# Editing a minibinder against an ASCH domain

How can a small protein grip a surface that mixes strand backbone, oily side chains and charges? Each polar group it covers loses contact with water and needs a new partner, while each nonpolar patch needs a matching shape. The target here is an ASCH domain-containing protein from a Clostridiales bacterium. All structures and outcomes below are computed predictions, and none comes from an assay.

Target: MVHEMKLNDRAMDNISIGVKKFELRLFDEKRAKIKLNDYIIFKSLSESSRTLKVKVLGLLHYNSFEDLFNDVDYNLCGPADSLNAKLERLHNIYPINEELKYGILAIRIEPI

Starting binder: MVEEIDINLEDIKYLRLIEEGGGYALSYTTRNNDEYVFFLAQGGDAEEAYAIFRAIIAAARAGARRRRFRFELYIERRRRR

Computed backbone of the complex, before any changes:
Amino acid sequence: MVHEMKLNDRAMDNISIGVKKFELRLFDEKRAKIKLNDYIIFKSLSESSRTLKVKVLGLLHYNSFEDLFNDVDYNLCGPADSLNAKLERLHNIYPINEELKYGILAIRIEPI
Amino acid sequence: MVEEIDINLEDIKYLRLIEEGGGYALSYTTRNNDEYVFFLAQGGDAEEAYAIFRAIIAAARAGARRRRFRFELYIERRRRR
Repeated sequence: MVHEMKLNDRAMDNISIGVKKFELRLFDEKRAKIKLNDYIIFKSLSESSRTLKVKVLGLLHYNSFEDLFNDVDYNLCGPADSLNAKLERLHNIYPINEELKYGILAIRIEPI
Repeated sequence: MVEEIDINLEDIKYLRLIEEGGGYALSYTTRNNDEYVFFLAQGGDAEEAYAIFRAIIAAARAGARRRRFRFELYIERRRRR
């Protein structure tokens, strides 16, 4: 199965060069449909014709981003200056109440 | 081979489903850092592995404390270091 998602260019670059191994999302209804060996097509937020296709190699579920980063190196989810900086950005994107409601899915991906 | 495993859902800190060695590894880590690994499918069905993964999450979020799961394939269990 193929899923479509939007992603910023820096994250797409980091996936392409192999430094970003995990994509992080809330485990919402749309993400609950993603299975191992599915494909994701990321579309650039700034340039809709730019795409990146990846294979889903793993599905990791956590109750919070803090639990996730106790298990996974936060730099493999996109580089950041510090753990606290990473958490702050994620909480600005994903409100804490939604994090608690849905939980976190870390999707282990690899470009094709 | 079918095996039934009781899982203490209240105790799960991390749950992972990863493609590994031609099959699927379902693993979880407890709040005491014990790790349990189930190798679900040496050549098995990705749909079944995913269904178990989803069922664990759904049961845990619904407040179930323990749930018995049926695994069709090879299972490996590890203890905490």

The 81-residue binder pairs its second strand with the target strand running from L57 to Y62, and lays its first helix near the target's F27, K35 and Y102. Each candidate is made from, and compared with, the best design so far, called the reference. Edited positions always belong to the binder.

## R to I at position 61

The binder's R61 hydrogen-bonds to the backbone of target L100 and K101 and rests against Y102. Can a nonpolar residue take its place?

The edit is predicted to weaken binding and is dropped. The candidate has no reliable placement on the target, perhaps because isoleucine's side chain cannot donate hydrogen bonds.

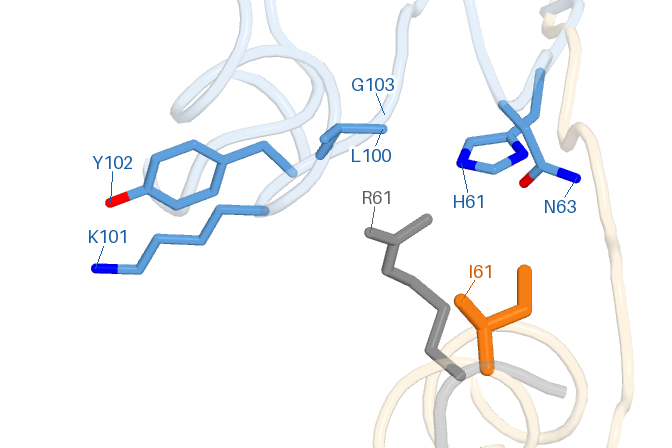
R to I at position 61, overlaid on the reference pose near target L100, K101 and Y102, with the old side chain gray, the new one orange and target residues blue. Each close-up shows one of several predicted models, with close polar atoms joined by dashes; the text follows the consensus of the predictions, so the two can differ.

## Y to S at position 14, R to H at 16, E to N at 19

On the binder's pairing strand, Y14 touches target Y62, D67, N70 and D71. Binder R16 meets target L60 and forms a salt bridge with D71, while binder E19 bonds backbone to backbone with target L57. What do smaller side chains do?

Computed binding goes up, and this becomes the reference. The serine touches only target Y62. The histidine gives up the salt bridge but lies against target L60 and Y62, hydrogen-bonding to the latter, and the asparagine hydrogen-bonds to target N37. These close polar matches may outweigh the losses, though no edit can be credited alone.

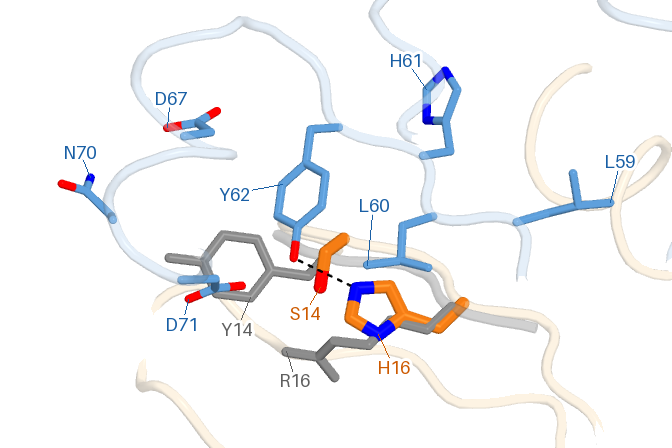
R to H at position 16 and Y to S at 14, with target L60, Y62 and D71.

## F to V at position 39, E to D at 47

Binder F39, in the fourth strand, has no lasting target contact, while E47, in the helix, lies against target K35 in a salt bridge. How does shortening both play out?

Predicted affinity rises, and both edits are kept. Aspartate retains the salt bridge and valine stays off the interface, so the contacts leave the gain unexplained.

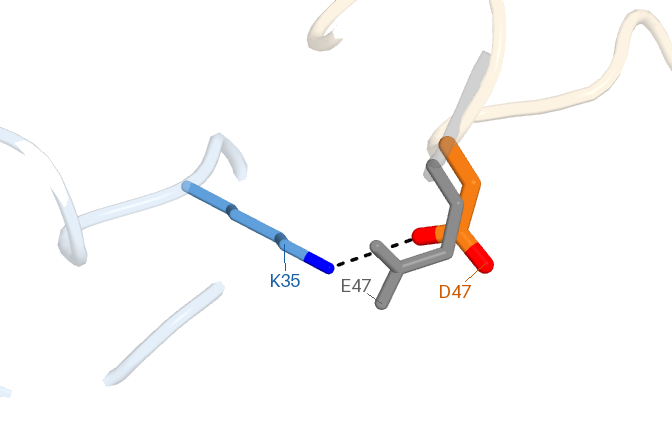
E to D at position 47, with target K35.

## D to S at position 47, R to K at 61

Binder D47 pairs with target K35, and binder R61 reaches the backbone beside target Y102. Do these exact side chains matter?

The candidate ranks about level, so the reference stands. Serine only grazes target K35, while lysine hydrogen-bonds to the backbone of target K101 and Y102. The salt bridge may be dispensable and lysine an adequate donor, unless opposing effects cancel.

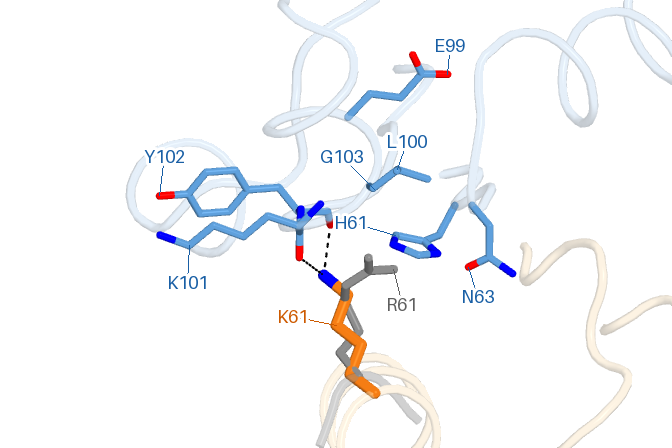
R to K at position 61, with target L100, K101 and Y102.

## S to R at position 14, Y to R at 50, I to V at 57

Binder S14 touches target Y62. In the helix, Y50 hydrogen-bonds to the backbone of target A32 and I34 and contacts K35 and L59, while binder I57 meets target F27 and H61. What follows from added positive charge and a shorter nonpolar group?

Predicted affinity falls sharply, no dependable complex emerges, and the edits are discarded. Repulsion from target K35 or a looser fit against target F27 could contribute.

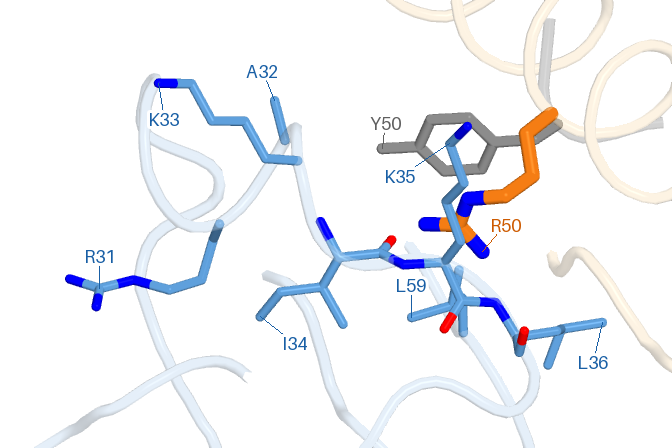
Y to R at position 50, overlaid on the reference pose near target A32, I34 and K35.

## L to N at position 15, L to I at 17

Binder L15 and L17 make backbone hydrogen bonds with target H61 and L59, respectively, and the latter leucine also contacts target L36 and L59. Are their side chains interchangeable with others?

The pair is predicted to impair binding and is set aside. The same contacts persist, so the cause is unclear. Asparagine's low preference for strands is one possibility.

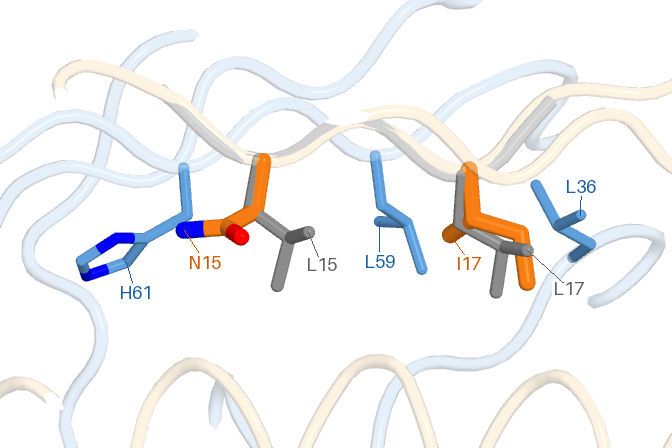
L to I at position 17 and L to N at 15, with target L36, L59 and H61.

## S to P at position 14, L to V at 15, R to T at 54

Binder S14 touches target Y62, L15 pairs with the backbone of target H61, and R54 brushes target A32. How does the interface respond to more constrained residues?

Computed binding goes down steeply, and the reference stays. The edited strand positions keep their contacts, threonine skims target F27, and binder Y50 no longer rests on target I34. These small shifts hardly explain the drop, though proline may strain the strand.

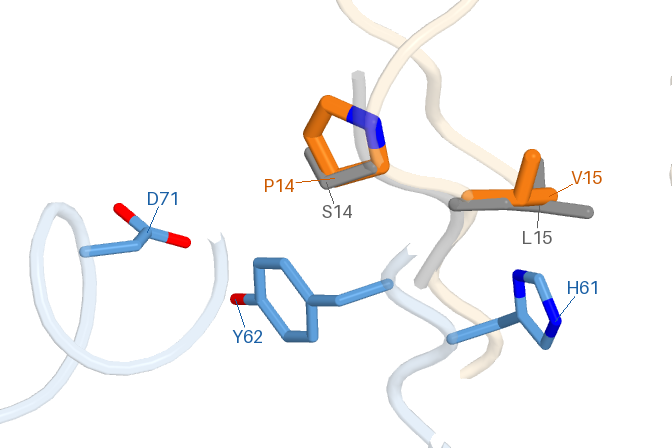
L to V at position 15 and S to P at 14, with target H61 and Y62.

## R to N at position 54

The binder's R54 makes only glancing contact with target A32. What does a short, neutral amide change?

Predicted affinity holds about steady, and the edit is not kept. Asparagine hydrogen-bonds to the backbone of target A32, and binder Y50 gains a bond to that of target K33. These may merely replace bonds to water.

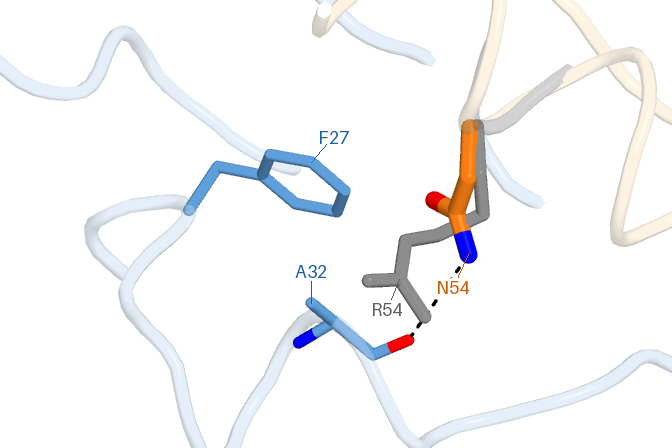
R to N at position 54, with target F27 and A32.

## I to T at position 57, R to L at 61

Binder I57 lies against target F27 and H61, while binder R61 bonds to the backbone of target L100 and K101. Can the nonpolar and polar roles be exchanged?

This candidate ranks far lower, lacks a trustworthy bound arrangement, and is dropped. Leucine, like isoleucine earlier, offers no side-chain donor, and threonine probably suits the aromatic patch poorly.

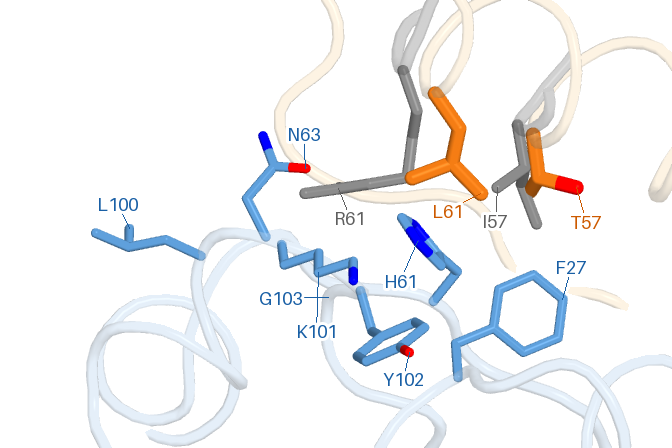
R to L at position 61 and I to T at 57, with target F27, H61, K101 and Y102.

## I to M at position 18, Y to Q at 50

Binder I18 sits just within reach of target L36, L57 and G58. Binder Y50 covers target K35 and L59 and bonds to the backbone of A32 and I34. What do flexible replacements bring?

Together they are predicted to strengthen binding, giving a new reference. Methionine settles against target G58, where the lack of a side chain plausibly leaves room. Glutamine keeps both backbone bonds and the contact with target K35, suggesting that the ring is unnecessary.

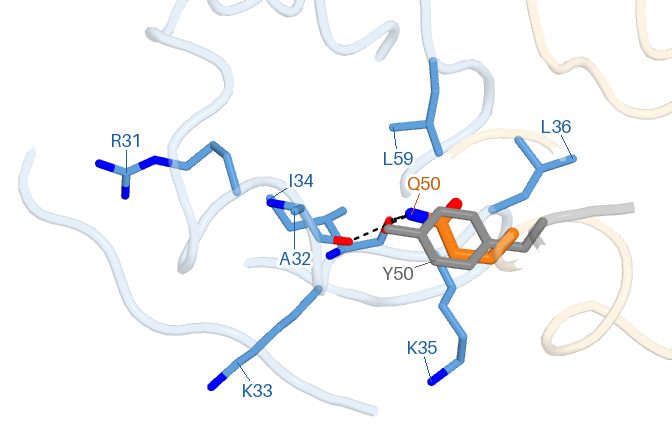
Y to Q at position 50, with target A32, I34 and K35.

## R to D at position 54

Binder R54 now grazes target F27 and A32. What happens when its charge is reversed?

Predicted affinity rises, and the edit is carried forward. Aspartate forms a salt bridge with target K35, which binder D47 relinquishes. Binder M18 also reaches target R108, and binder N19 pairs with target L57, while a few other helix contacts lapse. Since neutral asparagine made little difference earlier, the negative charge probably matters.

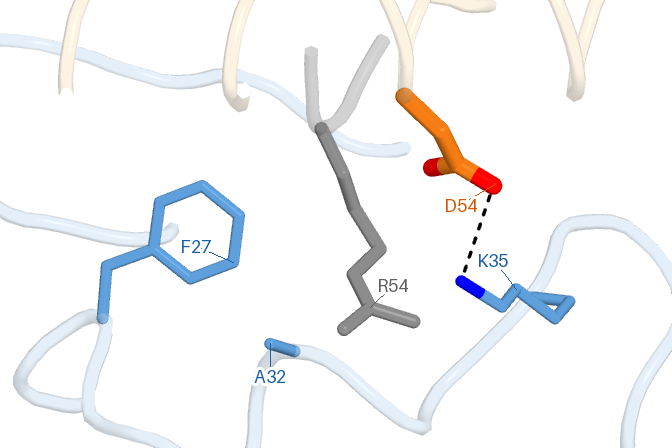
R to D at position 54, with target F27, A32 and K35.

## I to L at position 12, M to A at 18, A to H at 60

Binder I12, in a loop, skims target N63. Binder M18 spans target G58, L60 and R108, and the helix's A60 has no regular partner. How does redistributing bulk fare?

Computed binding goes down by a wide margin, and nothing is kept. Leucine's backbone bonds to target N63 and histidine brushes target H61 and N63. Alanine makes only faint contact, and binder N19 no longer rests on target L36 and L57. Lost packing along the strand may be part of the cost.

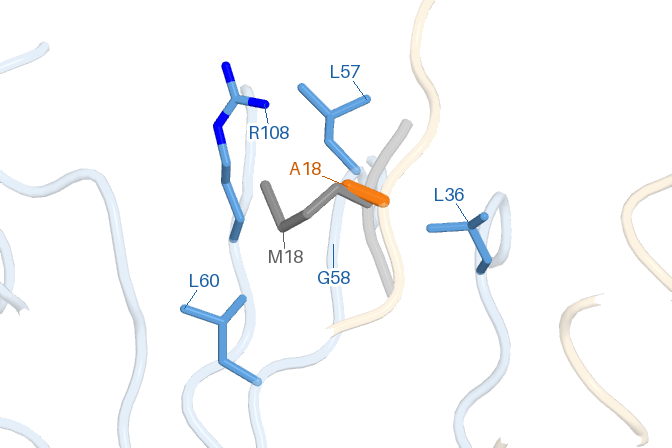
M to A at position 18, with target G58, L60 and R108.

## I to N at position 12, H to V at 16, Q to W at 50

Binder I12 lightly meets target N63, and H16 contacts target L60 and hydrogen-bonds to Y62. Binder Q50 now lies along target K35 and bonds to the backbone of L36. What comes of relocating the polar groups?

The edits are predicted to impair binding severely and are discarded. Asparagine bonds to target N63, and binder R31 gains a salt bridge with target D67. However, valine loses target Y62 and tryptophan loses the backbone bond, so the original polar contacts may be worth more.

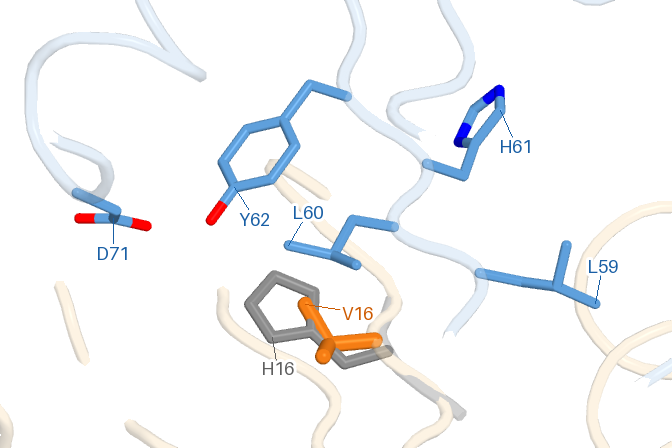
H to V at position 16, with target L60 and Y62.

## N to D at position 19, R to K at 61, Y to E at 74

Binder N19 touches target L36 and L57 and hydrogen-bonds to N37. Binder R61 now bonds to the backbone of target F27 and Y102, and Y74 sits in a loop without steady target contact. Do two close substitutions and a loop edit matter?

The candidate ranks lower, leaving the reference in place. Aspartate keeps target L57 but loses L36 and N37, and neither lysine nor glutamate holds a contact. Lysine seemed adequate before, so its effect may depend on context, or the other edits may be responsible.

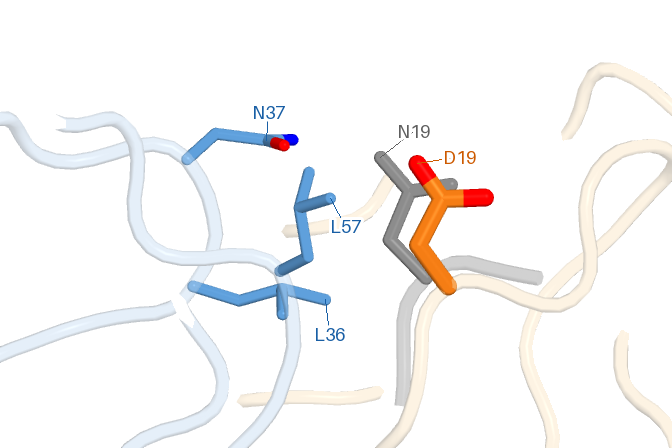
N to D at position 19, with target L36, N37 and L57.

## T to A at position 29, A to L at 49, R to V at 77

Binder T29 and R77 lie in strands and A49 in the helix, all without lasting target contact. Can such positions affect the prediction?

They are predicted to improve binding, and this becomes the reference. None of the new residues engages the target, and binder K13 loses contact with target D67. The interface does not explain the gain, which might reflect better packing within the binder.

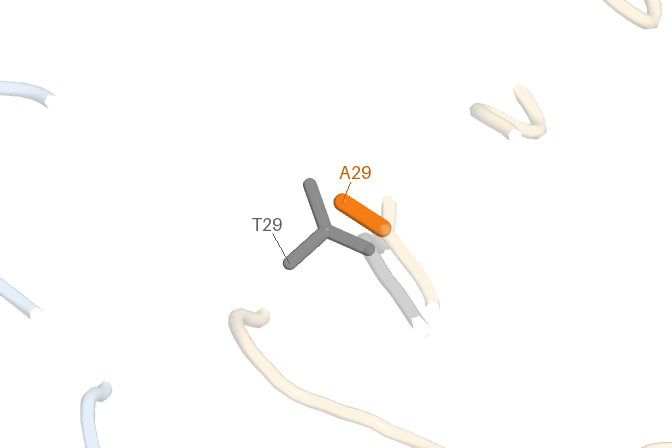
T to A at position 29, with no target residue close enough to draw.

## M to A at position 18, A to I at 25

Binder M18 lies across target G58, L60 and R108, while A25, in the third strand, has no steady partner. What does shrinking one and enlarging the other do?

Predicted affinity falls, and both edits are dropped. Isoleucine stays off the target, and binder K13 gains a salt bridge with target D71. Alanine only skims the surface, again hinting that methionine's reach is useful.

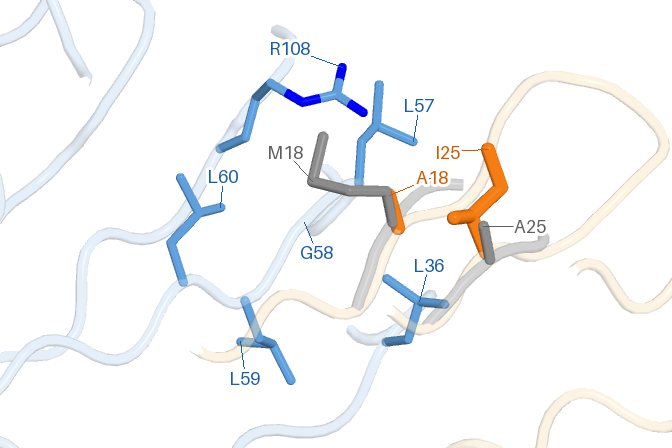
M to A at position 18 and A to I at 25, with target G58, L60 and R108.

## A to I at position 25, A to S at 41, E to F at 76

Binder A25 and E76, in strands, and A41, in a loop, make no regular target contact. What is their combined effect?

Computed binding is essentially unchanged, so the reference remains. The new residues stay off the interface, and binder L17 loses its side-chain contact with target L59. Isoleucine at position 25 appears tolerated, which points toward position 18 as the source of the previous loss.

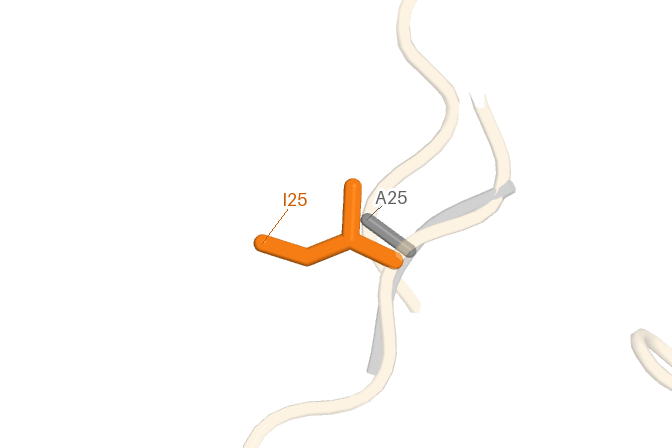
A to I at position 25, with no target residue close enough to draw.

## What this target asks of a binder

The best design is the candidate that introduced A29, L49 and V77, which also carries S14, H16, M18, N19, V39, D47, Q50 and D54. It ranks far higher than the start, and its predicted interface is confident.

Final binder: MVEEIDINLEDIKSLHLMNEGGGYALSYATRNNDEYVFVLAQGGDADELQAIFDAIIAAARAGARRRRFRFELYIEVRRRR

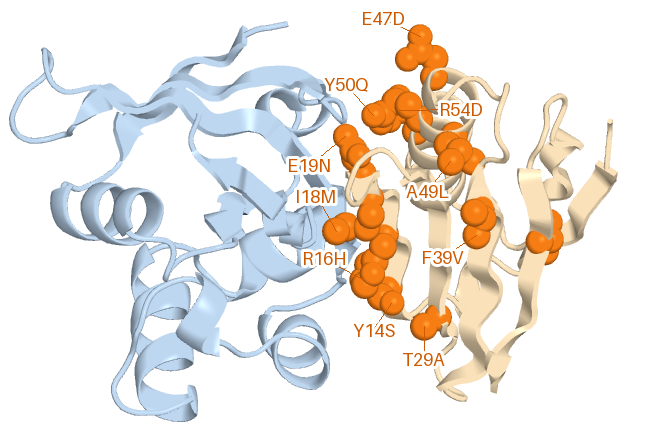
The final complex, with the target pale blue, the binder pale orange and side chains that differ from the start as orange spheres.

The predictions favor a binder strand whose L15, L17 and N19 pair with the backbone of target H61, L59 and L57. Along it, they favor a small residue at position 14, a polar ring at 16 for target Y62, a long nonpolar chain at 18 over target G58, and an amide at 19 for target N37. Binder Y24 supports this edge at target L36 and N37.

On the binder's helix, they favor a hydrogen-bonding side chain at position 50 and an acid at 54, both beside target K35. Nonpolar F53 covers target L59, binder I57 meets target F27 and H61, and a long donor at position 61 reaches the target backbone around Y102.

The clearest thing to avoid is a nonpolar residue at binder position 61. With less certainty, because edits came in groups, the predictions also disfavor proline at 14, replacing the leucines at 15 and 17, valine at 16, alanine at 18, arginine or tryptophan at 50, and a smaller or polar residue at 57.